# Nanobody side chains on a helix and strand of an HTH bat-type domain protein

The surface this nanobody covers is a helix and a neighboring strand on an HTH bat-type domain-containing protein from Sulfolobaceae. The helix presents a mix of aromatic, aliphatic, polar and charged side chains, while the strand offers both side chains and backbone groups.

Target sequence: MLLYVVIKTPNLLQFPEFIPKKVTVNILDIRVDGEKGKLLLEIRGDETSAKQVCEEPIKVSKYKFICTNYISSELLKILSQYTIMNGALTDDGIFWTLILNGYTELRELLNSLIDITKEVRVLKVVKAEKKDAITARQEQILRIALEAGFFDYPRRIGLKDLAKKLNISPSSLSEIIRRAEKNVITAYFEEREL

Starting nanobody: EVQLVESGGGLVQPGGSLRLSCTASGMFSRIIFIGWYRQAPGNQRELAATILPDGELKYADSVKGRFTISRDKNTVYLQMNSLKPEDTAVYYCHLLAQSDDGIYLFYWGQGTQVTVSS

Structure prediction before any mutation:
Amino acid sequence: MLLYVVIKTPNLLQFPEFIPKKVTVNILDIRVDGEKGKLLLEIRGDETSAKQVCEEPIKVSKYKFICTNYISSELLKILSQYTIMNGALTDDGIFWTLILNGYTELRELLNSLIDITKEVRVLKVVKAEKKDAITARQEQILRIALEAGFFDYPRRIGLKDLAKKLNISPSSLSEIIRRAEKNVITAYFEEREL
Amino acid sequence: EVQLVESGGGLVQPGGSLRLSCTASGMFSRIIFIGWYRQAPGNQRELAATILPDGELKYADSVKGRFTISRDKNTVYLQMNSLKPEDTAVYYCHLLAQSDDGIYLFYWGQGTQVTVSS
């Protein structure tokens, strides 16, 4: 059983020092490799402002960029164990949308977070009824691919570049996308049984 | 304005029993989970027992058959039988609930000490 959960944490990532007032930052994925967390970011703002937030931004549209940043944080070590759909950076903290494997995983997440901050708030808990369509990781990858312009014509990001941003091999990314596409397309036509 | 009030801890001899209670003051439309974690000196916090939304009960393997979790409205109980020295810990009440106005409430108790020694 999957849960969509929205929580708010303080901004423990030290982002504000290089975020201009005119950009919106969303965290799409977290990978922890040793002491550093690799963040996949979506930036909405002008190109000059986006380049101040991250290295080598990939332009998806006039005001939308995908890029990578590296941050060391105990918060990221915890959150990297879970599937993140979005981390919205705001003046009032970070709003995390997660896909969790049932209430046991929610309880474990909240227990882990209390060790680093007492200012965790749960904003939403919604049961997802799409268990047999796709996995949490497949859903995350499809959303990232969509937001990065992977499905656009012409494509805004290629398989190799997207795989690098996600810190996986191109062959693994291709397999994940293909399986997720098949499952989504299958579920779409099953719901339309006419 | 929601508070968790824990009680029932204390000193007991091996083989004895204690009953913990935790009352969540406030107005809830539903409780998503409620239960106890425990932390022994020098150890990490671990789940002891919890009640999940479908009425599912979950226990740590170390306490199965000896501990019984139950709930009456906003009060959760932990009946601890056949207590052992390794059950010595601070027991924390833990709650995730939704208020009548739809707001999610996540609270962690102050803890109650349980000491099992001769």

Every structure and binding outcome here is a computed prediction, with no affinity measurement behind it. Residues are numbered sequentially along each chain, without an antibody numbering scheme.

In the starting model, binder I32 and P53 rest against target Y103, while binder F33, Y37, L47 and T50 surround target R107. Binder R45 reaches target N111 and D115. From CDR3, L96 touches target L106 and V122, F106 covers target L110 and I114, and Y104 lies along the target strand from V122 to V125.

Each mutant is built from and compared with the baseline, meaning the best design so far.

## CDR2 and CDR3 along the helix and strand

The mutant L52->Y + L96->F leaves predicted binding about the same. Binder L52 only grazes target Y103 and T104, whereas tyrosine rests against both and hydrogen bonds to T104 and R107. At binder position 96, phenylalanine keeps target V122 but trades target L106 for L110.

Elsewhere, binder R30, Y37 and D54 gain polar contacts with the target's V125 backbone, N111 and K127, respectively, while binder R45 loses its links to N111 and D115. These gains and losses may offset each other. The starting design remains the baseline.

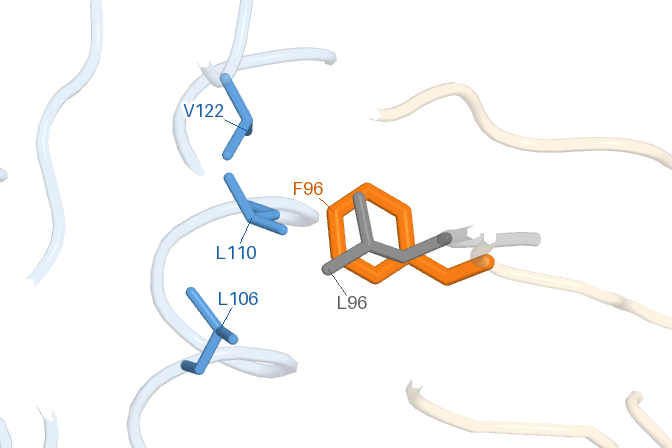
L96->F is shown with the old side chain in gray, the new one in orange, and target L106, L110 and V122 in blue. Only one of the repeated predictions is pictured each time, with dashes for its possible hydrogen bonds; the text goes by what most predictions agree on, which may be fewer bonds.

With P53->I + L96->F, predicted binding is far weaker. In the baseline, binder P53 touches target Y103, and L96 sits against target L106 and V122. The mutant cannot be placed reliably, so its contacts are unknown. Removing proline frees the CDR2 backbone, and phenylalanine adds bulk between helix and strand, but their effects cannot be separated here. Neither is kept.

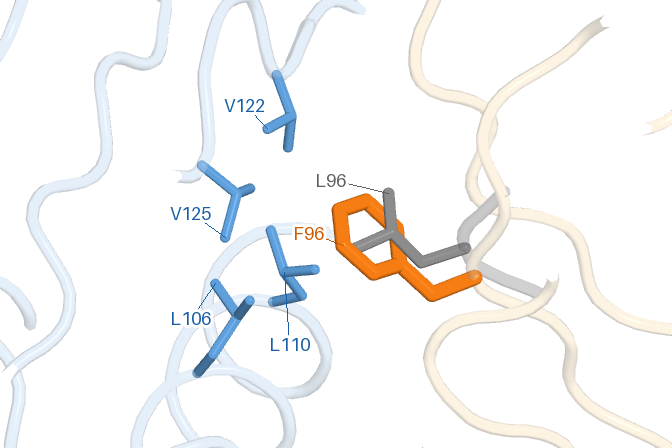
Binder L96->F is drawn beside target L106, L110, V122 and V125.

Y104->F + F106->M gives a much poorer predicted binder and is dropped. Binder Y104 normally lines the strand and hydrogen bonds to the backbone of target V125, while F106 covers target L110 and I114. The first replacement removes a hydroxyl, and the second swaps a rigid ring for a flexible chain. Either could loosen CDR3, but there is no dependable model of the complex to show which.

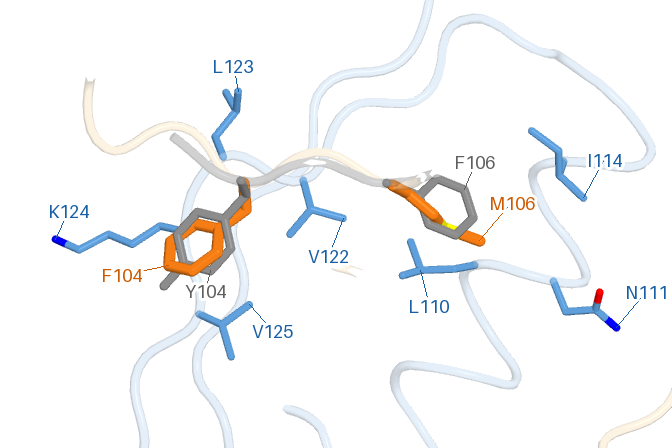
Y104->F + F106->M appears with target L110, N111, I114 and V122 through V125.

The pair F33->I + F106->I is predicted to bind far worse. Binder F33, in CDR1, ordinarily lies against target L106 and R107, so this mutant takes aromatic rings away from separate parts of the helix. Isoleucine is still hydrophobic, but it is shorter and branches next to the backbone, so it may not fill the same spaces. Its actual contacts are uncertain, and the baseline stands.

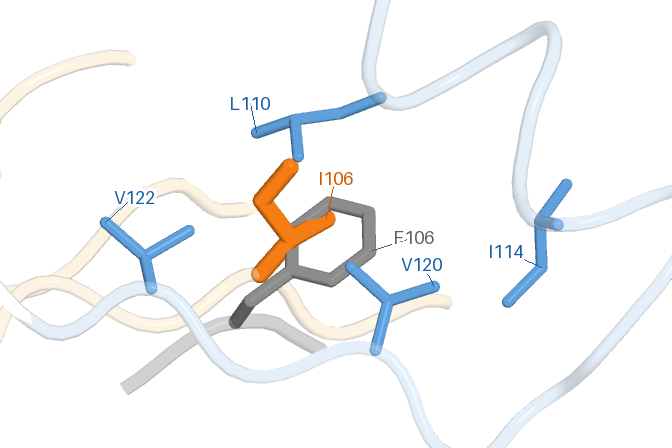
F106->I, with the mutant laid onto the earlier design's pose, is shown near target L110, I114, V120 and V122.

On its own, F106->T is computed to be strongly unfavorable. No trustworthy bound arrangement emerges, but this single replacement shows that binder position 106 matters. Target L110 and I114 form a nonpolar patch, and a small, branched side chain with a hydroxyl probably covers it poorly. Phenylalanine stays in the baseline.

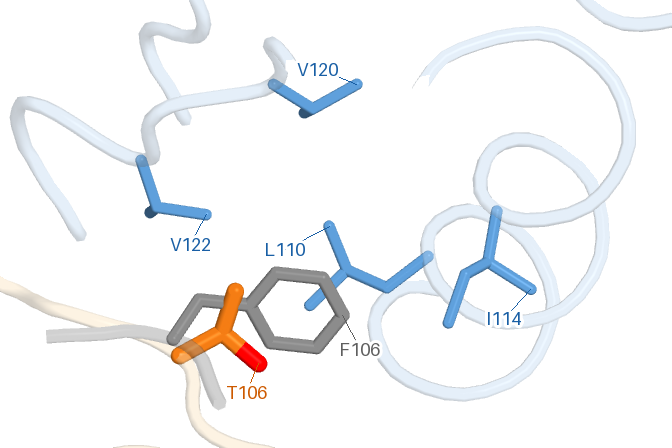
The close-up shows binder F106->T with target L110, I114, V120 and V122.

S99->G makes no appreciable difference to predicted binding. Neither serine nor glycine at this CDR3 position holds a lasting contact with the target, and any extra loop flexibility seems to matter little. The replacement is not carried forward.

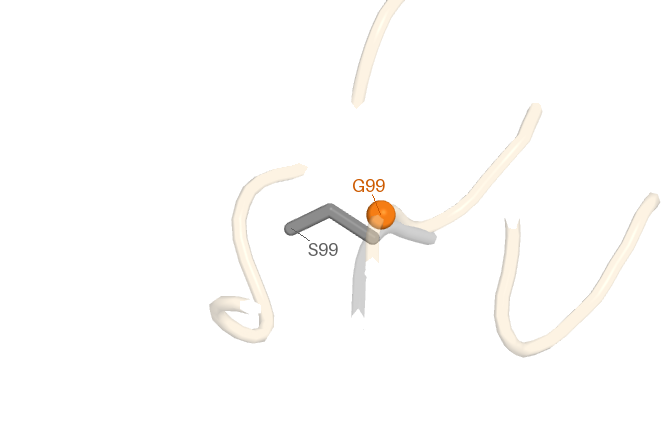
Binder S99->G is shown with no target residue close enough to draw.

## Around target Y103 and R107

T50->F + L52->Y is predicted to bind better. Binder position 50 contacts target R107 both before and after, but phenylalanine offers a broad aromatic face, which generally suits arginine's flat, positive guanidinium group. Y52 turns leucine's glancing contact into packing against target Y103 and adds a hydrogen bond to R107.

Binder F33 also gains target L110, and binder R30 and Y37 form hydrogen bonds to the V125 backbone and N111, respectively. Binder R45 again lets go of target N111 and D115. The improvement belongs to the pair, and both replacements enter the baseline.

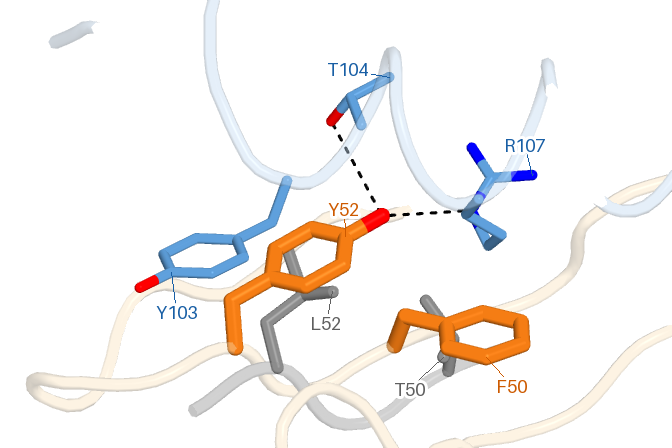
T50->F + L52->Y is displayed alongside target Y103, T104 and R107.

With K58->D, predicted binding is stronger. Binder K58 has no persistent contact in this baseline, and in the starting model its positive charge lies close to target R107. Aspartate reverses that charge and forms a salt bridge with the arginine, which is the likeliest reason for the gain.

Binder R45 also recovers its hydrogen bonds to target N111 and its salt bridge to D115. Meanwhile, binder Y37 loses its hydrogen bond to N111, and binder L47 its contact with R107. D58 is carried forward.

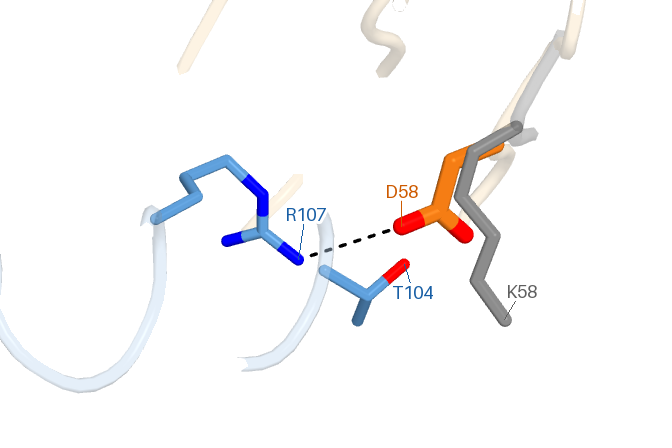
Binder K58->D is pictured next to target T104 and R107.

## The CDR loops across the helix

R30->T + F33->Y is computed to be roughly neutral. Threonine gives up the hydrogen bond from binder R30 to the backbone of target V125. Tyrosine at 33 touches target R107 and L110 just as phenylalanine does, while binder W108 loses contact with target I114. This suggests that the R30 bond is dispensable and that position 33 has room for a hydroxyl, although opposing effects could be cancelling. The baseline is unchanged.

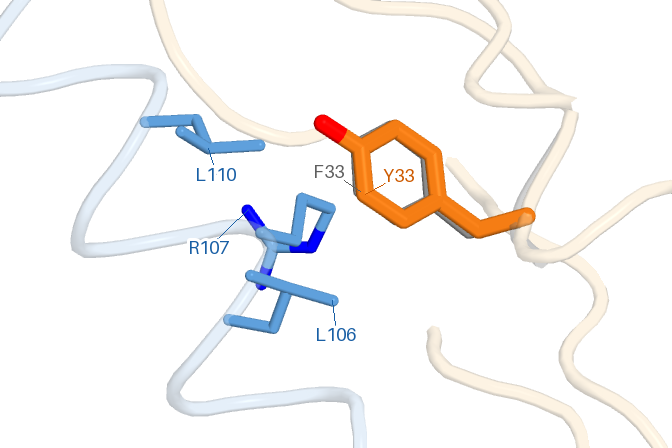
F33->Y is seen with target L106, R107 and L110.

S29->T + P53->I + F106->L makes a better predicted binder. Binder position 29 has no stable target contact in either form. I53 takes over proline's contact with target Y103, and neighboring binder D54 now leans on Y103 too. Binder L106 covers target L110 and I114, as the phenylalanine did.

A closer fit around Y103, or a better aliphatic match at position 106, could explain the gain, but no single replacement can be credited. The result does show that position 106 need not be aromatic. All three join the baseline.

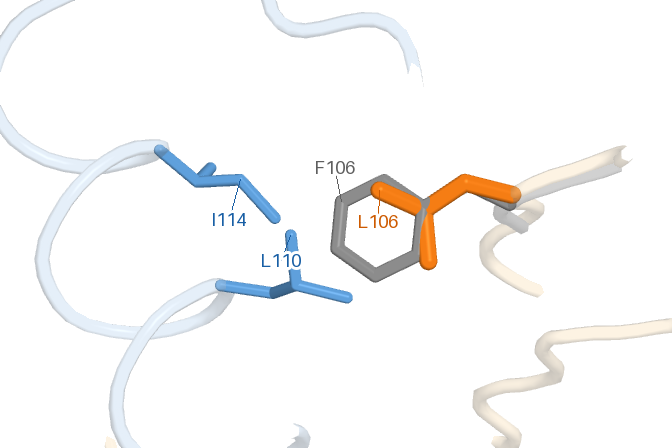
Binder F106->L is drawn against target L110 and I114.

## The binder's rings beside target R107

Y52->M is predicted to bind much worse and is discarded. Methionine still touches target Y103, T104 and R107, as tyrosine does in this baseline, but the hydrogen bond to R107 disappears. Reaching the same neighbors is evidently not enough. The loss probably reflects the missing hydroxyl, the missing rigid ring, or both.

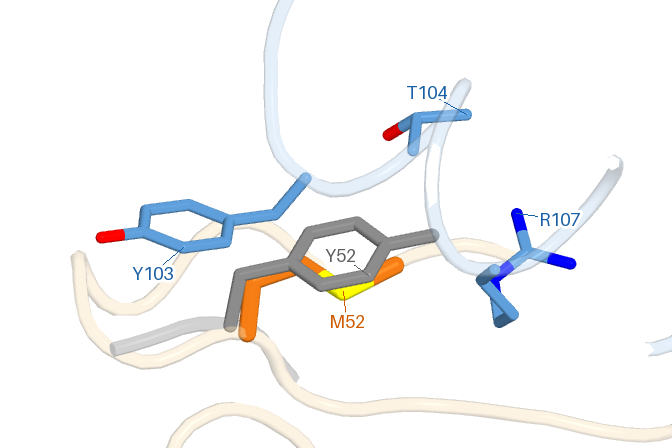
Y52->M appears among target Y103, T104 and R107.

For F50->L, predicted binding is far weaker. Binder F50 lies against target R107, whereas the leucine mutant has no reliable placement from which to read contacts. Since leucine keeps the hydrophobic character, a reasonable inference is that the arginine favors an aromatic face, perhaps through a cation–π interaction. F50 is retained.

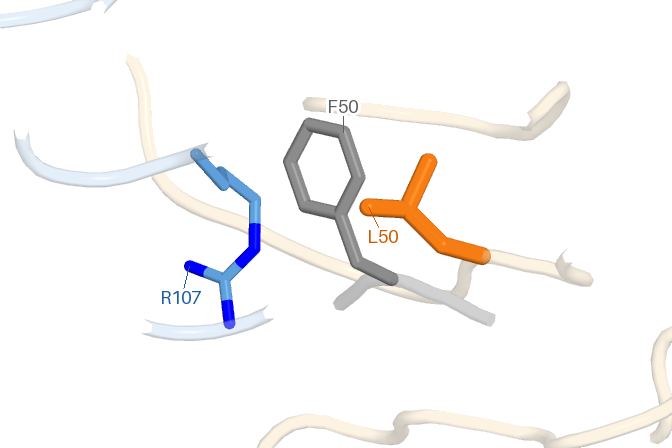
Binder F50->L is shown beside target R107.

The combination F33->I + F50->Y is computed to be highly unfavorable. Both baseline rings touch target R107, and F33 also reaches target L110. Isoleucine removes the ring at 33, while tyrosine adds a hydroxyl at 50 that may be hard to accommodate. The modelled complex is too uncertain to distinguish these explanations. Both mutants containing I33 fare badly, but each carries another replacement as well. The baseline keeps both phenylalanines.

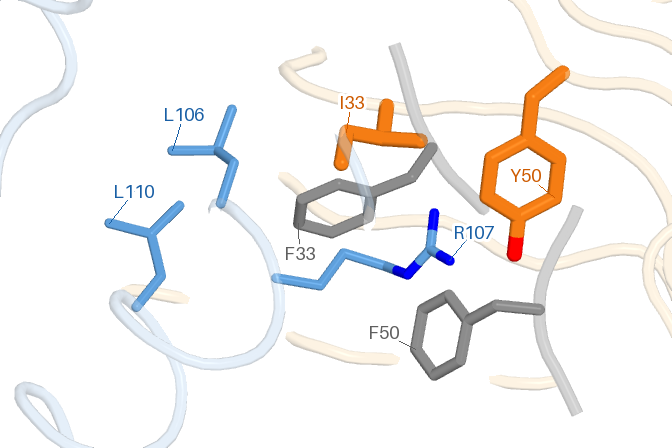
F33->I + F50->Y is pictured with target L106, R107 and L110.

## Where the helix meets the strand

I32->F + L96->H + Y104->D yields a far poorer predicted binder. In the baseline, binder I32 touches target Y103, L96 meets target L106 and V122, and Y104 runs along the strand. The replacements respectively add bulk, put a polar ring on a nonpolar patch, and exchange a broad aromatic for a short acid. Any of these could be costly, and the new contacts cannot be assigned with confidence. None is adopted.

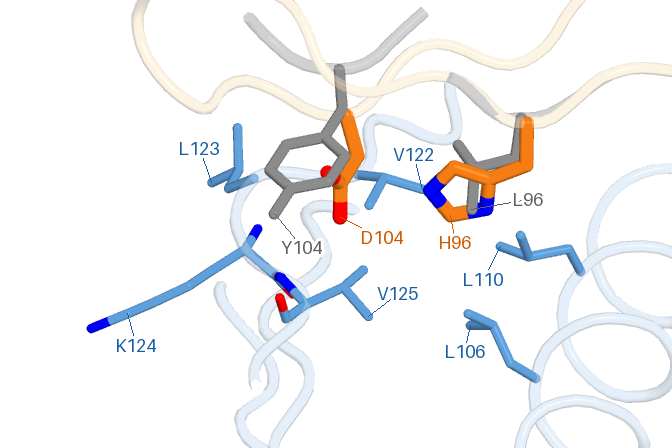
L96->H + Y104->D, with the mutant laid onto the earlier design's pose, is shown with target L106, L110 and V122 through V125.

F50->T + I53->P + L96->F is predicted to bind far worse. The first two replacements restore starting residues: T50 only brushes target R107, while P53 still contacts Y103. F96 keeps target L106 and V122 and adds L110.

Binder D54 gains a salt bridge to target K127, but binder R45 loses its bridge to D115. Binder Y37 and Y52 also stop packing against N111 and R107, respectively. Thinner coverage of the arginine would fit the F50->L result, though the other replacements may contribute. The baseline stays as it is.

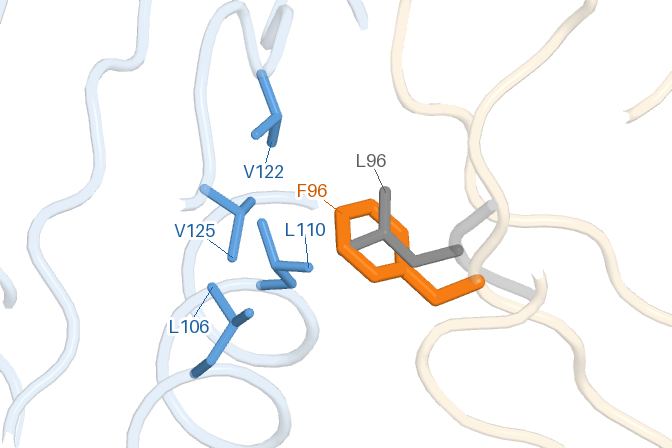
The view shows binder L96->F with target L106, L110, V122 and V125.

Y104->W leaves predicted binding essentially level. Tryptophan lies along the same target residues, V122 through V125, and hydrogen bonds to the backbone of L123 instead of V125. Both side chains combine a broad ring with a hydrogen bond donor, which may be what this strand accepts. Tyrosine is kept.

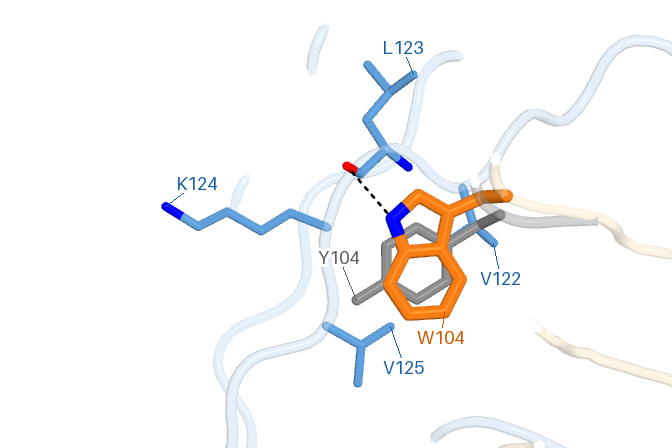
Binder Y104->W is drawn along target V122, L123, K124 and V125.

## The whole interface

The best design overall carries S29->T + T50->F + L52->Y + P53->I + K58->D + F106->L. It is predicted to bind far better than the starting nanobody, and its interface is modelled with confidence.

Final sequence: EVQLVESGGGLVQPGGSLRLSCTASGMFTRIIFIGWYRQAPGNQRELAAFIYIDGELDYADSVKGRFTISRDKNTVYLQMNSLKPEDTAVYYCHLLAQSDDGIYLLYWGQGTQVTVSS

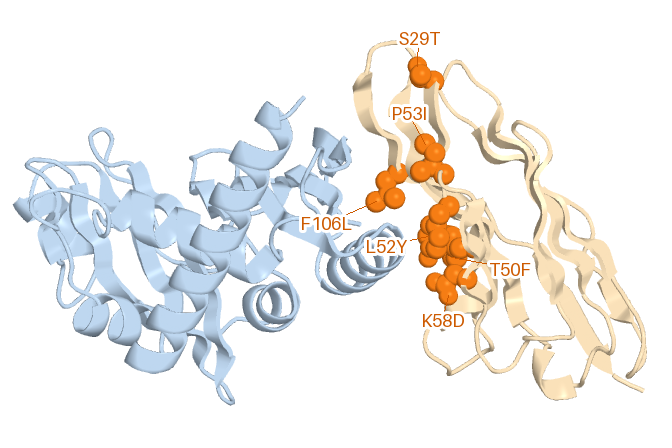
The whole final complex shows the target in pale blue, the binder in pale orange, and side chains that differ from the start as orange spheres.

The predictions favor a binder that surrounds target R107 with complementary chemistry: a phenyl ring at binder position 50, a hydrogen-bonding tyrosine at 52 and an aspartate at 58. Single replacements support each choice. An aromatic at 33 and framework Y37 complete that site. On either side, binder I32, I53 and D54 cover target Y103, and binder R45 pairs with N111 and D115, though their individual contributions are untested.

In CDR3, the favored design places leucine at 96 against target L106 and V122, and leucine at 106 against target L110 and I114, where phenylalanine also serves. Binder position 104 accepts tyrosine or tryptophan along the strand.

The predictions most directly argue against leucine at binder position 50, methionine at 52, lysine at 58 and threonine at 106. Isoleucine at 33 or 106, methionine at 106, phenylalanine or histidine at 96, and phenylalanine or aspartate at 104 deserve caution, although they appear only in combinations. Overall, the models prefer aromatic rings and a negative charge around the target's arginine, with well-fitted hydrophobic side chains over the patch beside it.